A nanobody against glycerol dehydrogenase

A tyrosine on a helix of Clostridium sp. glycerol dehydrogenase, with an aspartate just before it, marks the site this nanobody covers. A loop rich in charged residues follows the helix. All structures and binding effects described here are computed predictions, and none has been measured.

Target sequence: MAGTSRPCSGSEHMISHSIDYILGGRAPHGIQVALGTIISLMLYKEDYSVIIDIYKRLEISLPKLTREEFLRVMDYAPETRKGRYTIFDTIDDKKVYEDIYEELSHMGIF

Starting nanobody: QVQLVESGGGLVQVGGSLRLSCVVSGSVSRTYIMGWYRQAPGKRREMVADIGRLGSARYAGSVKGRFTISRDNAKKTSYLQMNNVKPEDTGVYYCRLSSSNDYWGQGTQVTVSS

Numbering runs sequentially along each chain, without an antibody scheme. The nanobody's CDR2 lies against the target's D75 and Y76, while CDR1 reaches D89 and CDR3 meets E79 and K82. Every replacement is made in the nanobody, and each design is compared with the parent sequence, the best one so far.

The first design combines I51->F in CDR2 with N101->W in CDR3. I51 only grazes the target's Y76, and N101 has no lasting contact. The pair is predicted to diminish binding sharply. No reliable pose emerges, and the sparse original contacts do not explain why.

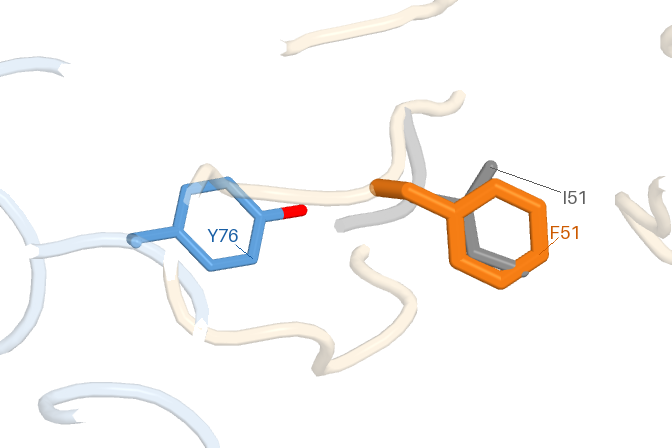
I51->F overlaid near the target's Y76, with the old side chain in gray, the new one in orange and target residues in blue. The close-ups each come from a single predicted structure, whose polar contacts are dashed; the text counts only contacts that most of the models share.

D50->Y changes a CDR2 aspartate that lies against the target's Y76 and hydrogen-bonds to it through both side chain and backbone. This design badly underperforms in silico and has no dependable pose. A bulky ring probably cannot reproduce the short carboxylate's fit against Y76.

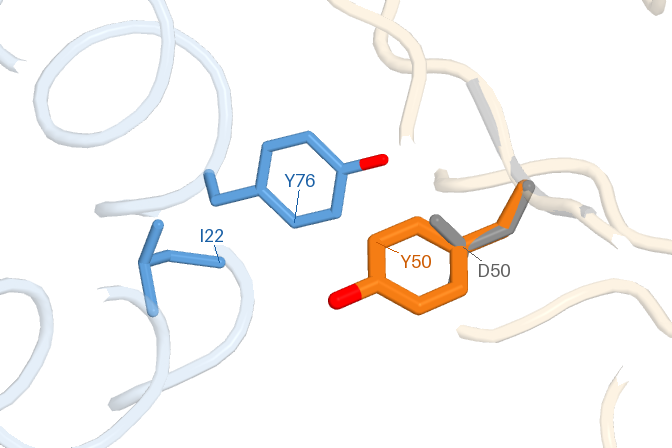
D50->Y overlaid near the target's I22 and Y76.

R53->Y comes together with S98->W. On the target, R53 forms a salt bridge with D92 and hydrogen-bonds to D75 and the backbone of F88 and I91; S98 hydrogen-bonds to E79. The result is far inferior by the score, with the nanobody's placement uncertain. Lost charge pairing or added bulk could be responsible.

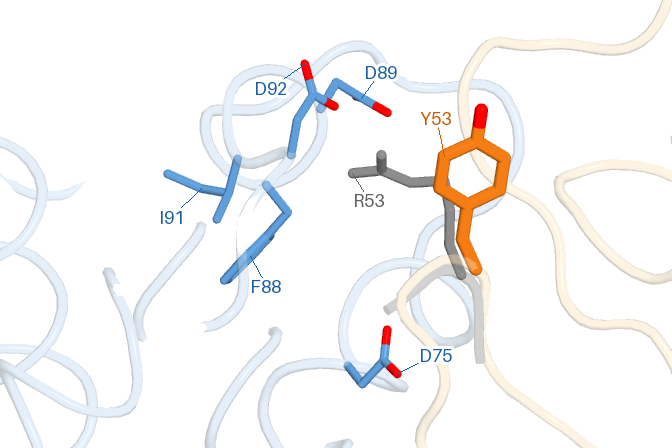
R53->Y overlaid among the target's D75, F88, I91 and D92.

D50->F puts a ring with no hydroxyl in place of the aspartate that bonds to the target's Y76. It is predicted to destabilize the complex severely, leaving no credible pose. With tyrosine faring similarly, position 50 appears to need something small and polar.

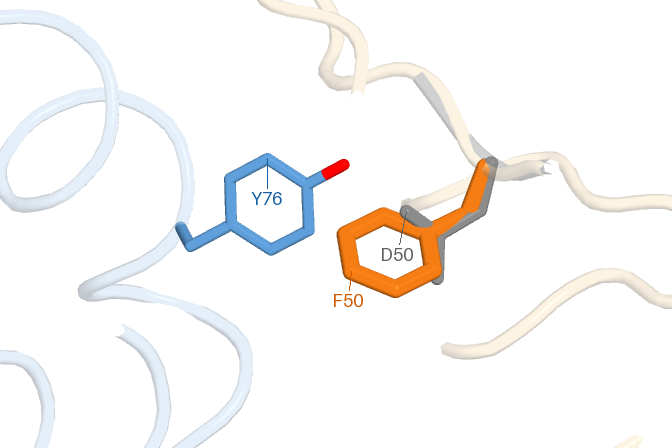
D50->F overlaid beside the target's Y76.

In CDR1, I33->W enlarges a side chain that rests on the target's Y76 and E79. The design falls far below the parent sequence by the score. Its pose is unresolved, perhaps because an indole cannot fit the space isoleucine fills.

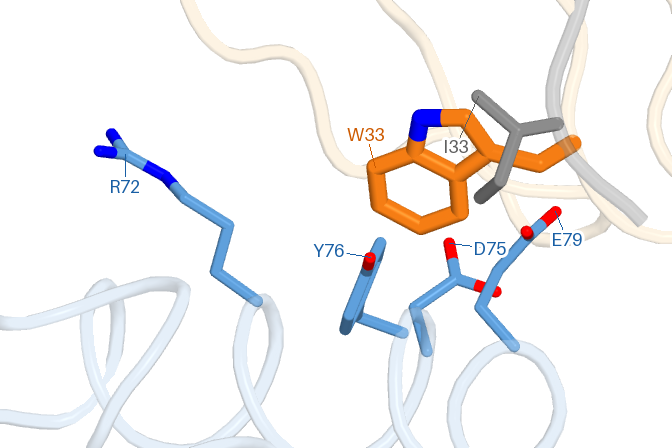
I33->W with the target's R72, D75, Y76 and E79.

L54->N alters a CDR2 leucine that nestles among the target's D75, D92, K94 and Y97, with a backbone hydrogen bond to D75. Predicted binding is greatly diminished, and no convincing complex forms. Despite the surrounding charges, this spot probably rewards nonpolar contact with the aromatic ring and side-chain carbons.

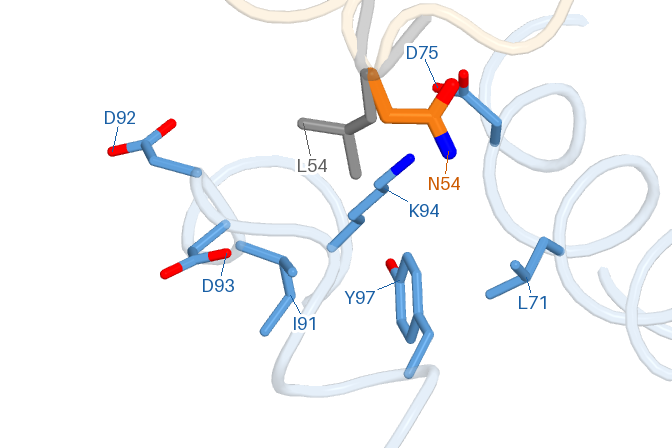
L54->N overlaid among the target's D75, D92, K94 and Y97.

The next design pairs R30->Q with S56->A. R30 makes a salt bridge with the target's D89, while S56 touches R72 and hydrogen-bonds to L71, D75 and Y76. It underperforms by a wide margin in silico, without a trustworthy pose. A charge and a hydroxyl disappear at once, so their costs cannot be separated.

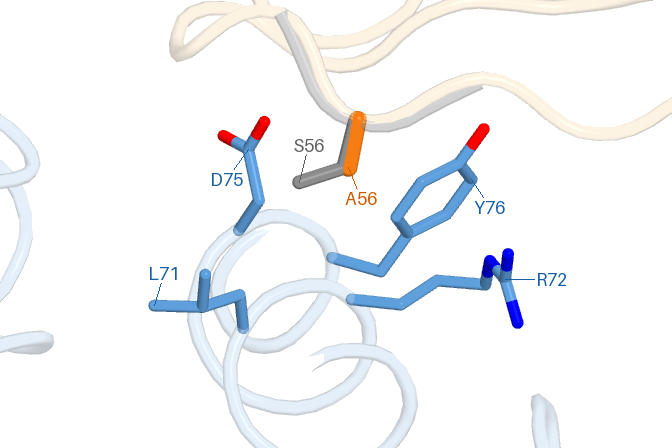
S56->A overlaid near the target's L71, R72, D75 and Y76.

Y32->R replaces a CDR1 tyrosine that leans on the target's P78 and D89 and hydrogen-bonds to the latter. The replacement is predicted to boost binding, and this design becomes the parent sequence. R32 still touches P78, forms a salt bridge with D89, and hydrogen-bonds to the backbone of P78, R81 and R84. The likely advantage is that one guanidinium can serve both a carboxylate and several loop carbonyls.

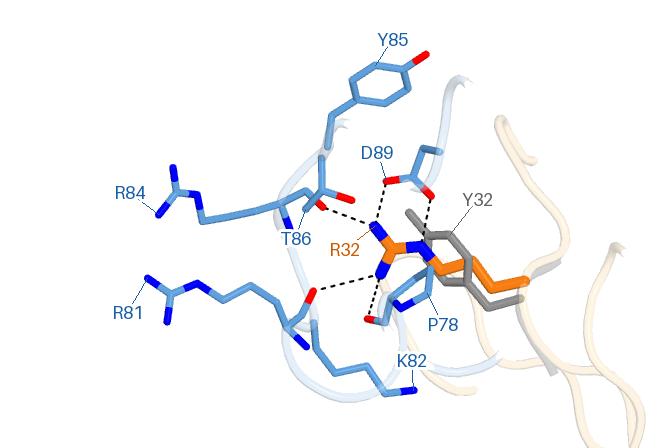
Y32->R with the target's P78, R81, R84 and D89.

I33->K brings a positive charge to the position that contacts the target's Y76 and E79. The design is far inferior by the score. The nanobody adopts another pose, in which K33 merely brushes the target's H106. Taken with the tryptophan result, this suggests a need for a compact hydrophobic residue, even with a glutamate nearby.

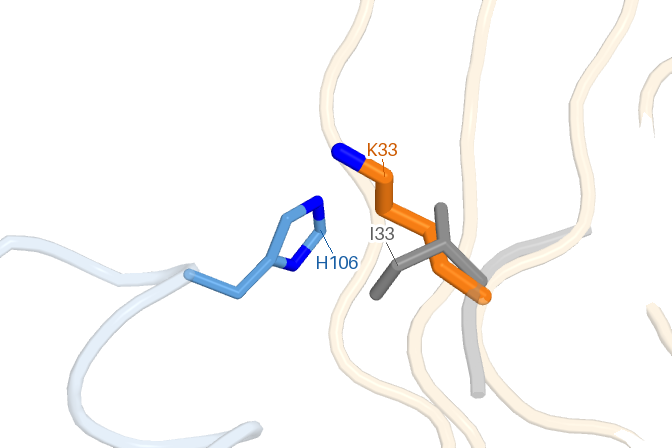
I33->K near the target's H106, with the two nanobodies overlaid.

R30->K is combined with A57->S. In the current parent sequence, R30 bonds to the backbone of the target's D89 and pairs with D92, while the backbone of A57 bonds to R72. Predicted binding is essentially unchanged, and neither replacement is kept. K30 simply rests on D89, and S57 retains the backbone bond, which needs no particular side chain. The lost arginine bonds seem to cost little in this combination.

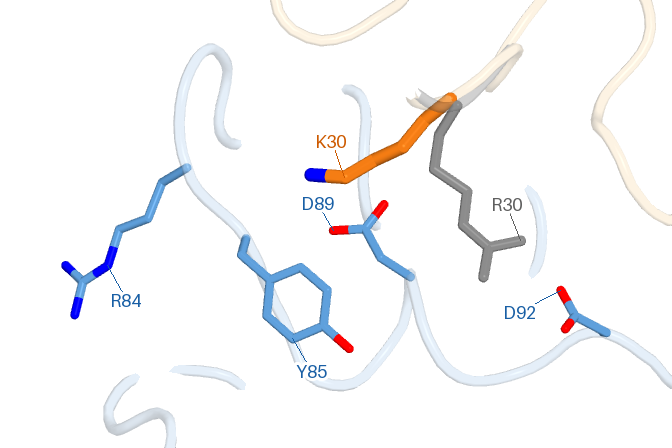
R30->K with the target's R84, Y85, D89 and D92.

Another design joins R30->K to L54->W, changing the arginine at the target's D89 and D92 and the leucine among D75, D92, D93, K94 and Y97. It underperforms in silico. K30 pairs with D92 and W54 additionally reaches I91, but the nanobody's I51 loses a backbone bond to Y76 and its R58 leaves I22. Since K30 was tolerated alongside S57, the indole is the likelier cause, possibly by shifting CDR2.

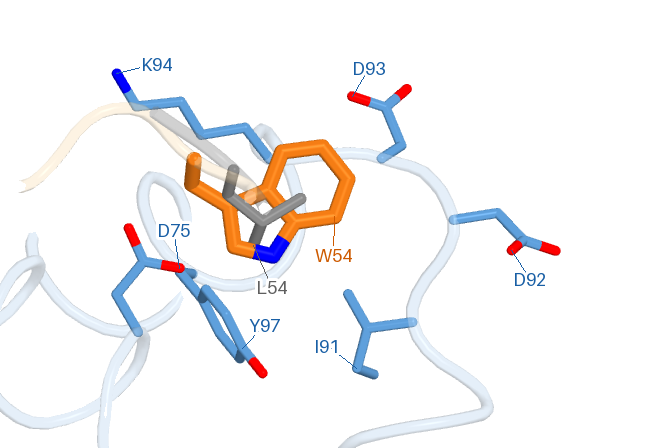
L54->W with the target's D75, I91, D92, D93, K94 and Y97.

R32->F and R53->G remove two arginines, one bonded to the target's D89 and loop backbone, the other to D75 and D92. Together they are predicted to destabilize the complex drastically, and no pose is well supported. Losing both salt bridges plausibly unmoors the nanobody from this acidic stretch.

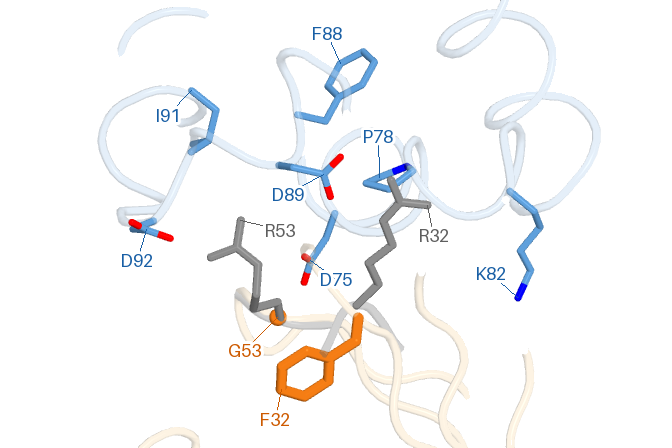
R32->F and R53->G overlaid near the target's D75, P78, D89 and D92.

G52->A is made with R96->K. G52 hardly reaches the target's D75 and Y76; R96, in CDR3, forms a salt bridge with E79 but sits close to the like-charged K82. This design outperforms the parent sequence in silico and takes its place. A52 now presses against D75 and Y76, and K96 makes no persistent contact. The nanobody's R30 gains a salt bridge to D89 and a bond to the I91 backbone, while I51 loses its bond to Y76. The methyl may fill a gap, or repulsion from K82 may ease; neither replacement is tested alone.

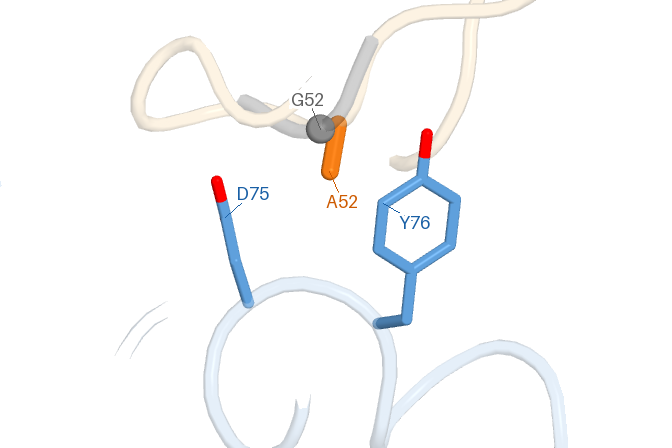
G52->A with the target's D75 and Y76.

L54->V shortens the leucine beside the target's K94 and Y97, and R58->Q changes an arginine that now bonds to Y21 and lies on Y21 and Y76. Predicted binding diminishes steeply, with no reliable docking. Both side chains lose reach, and either could account for it.

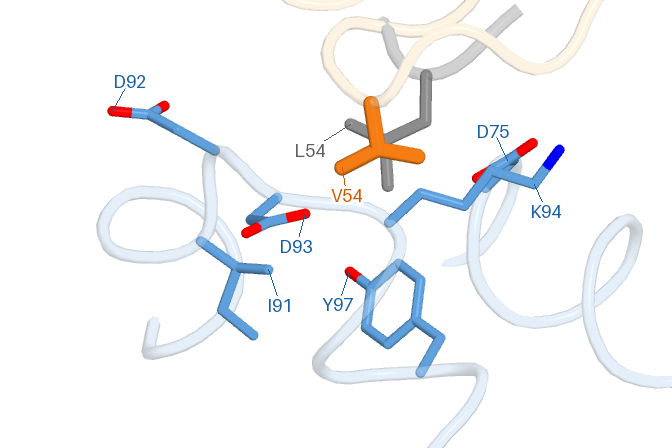
L54->V overlaid among the target's D75, D92, K94 and Y97.

G55->L adds a side chain where CDR2 makes only a backbone hydrogen bond to the target's D75. The design is inferior by the score. That bond survives, but leucine adds no contact, and the nanobody's R30 loses its bond to I91. Glycine may allow a backbone shape that leucine strains.

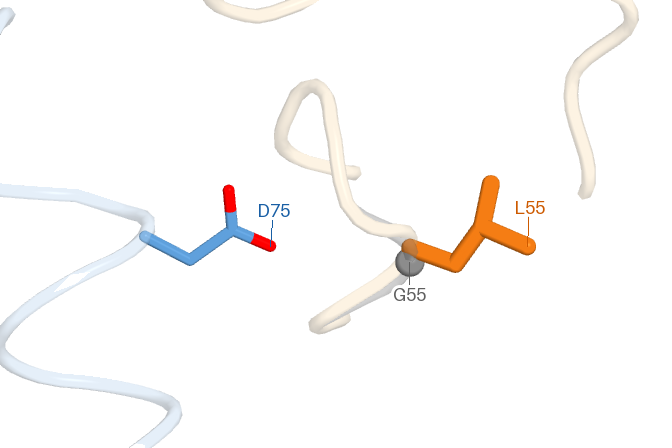
G55->L beside the target's D75.

R30->Y accompanies S98->K. R30 pairs with the target's D89 and D92 and bonds to the backbone of D89 and I91; S98 hydrogen-bonds to E79 and K82. The combination is predicted to destabilize the complex. Y30 makes no stable contact, while K98 forms a salt bridge with E79. The nanobody's R53 picks up backbone bonds to D89 and I91, but R32 loses those to P78 and R81, and D50 no longer rests on Y76. The gains apparently do not repay the losses.

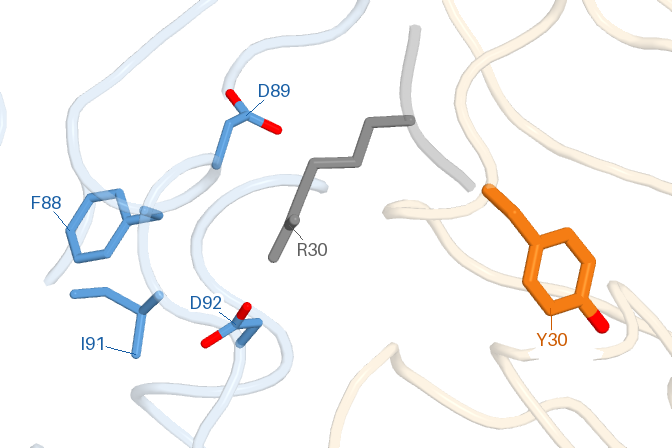
R30->Y with the target's F88, D89, I91 and D92.

The best design overall carries Y32->R, G52->A and R96->K. It outperforms the starting nanobody in silico, and its interface is predicted with confidence.

Final nanobody: QVQLVESGGGLVQVGGSLRLSCVVSGSVSRTRIMGWYRQAPGKRREMVADIARLGSARYAGSVKGRFTISRDNAKKTSYLQMNNVKPEDTGVYYCKLSSSNDYWGQGTQVTVSS

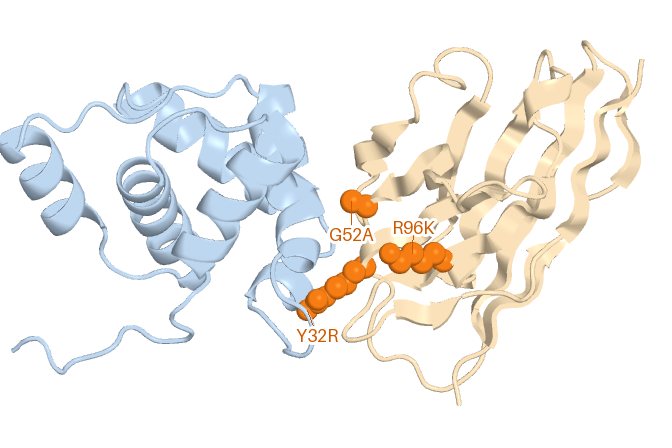
The final complex, with the target in pale blue, the nanobody in pale orange and the changed side chains as orange spheres.

The predictions favor a close fit around the target's D75 and Y76, supplied by the nanobody's small polar D50, compact hydrophobic I33, leucine at 54 and glycine at 55. A52 and K96 are favored as a pair. The target's D89, D92 and nearby backbone carbonyls appear to want positive hydrogen-bond donors, most clearly arginine at 32, supported by R30 and R53. S56, R58 and S98 complete the interface, though their individual worth is untested. The changes to avoid, by these predictions, are aromatic rings at 50, tryptophan or lysine at 33, asparagine and probably tryptophan at 54, leucine at 55, and combinations that strip positive charge from the residues facing the acidic loop.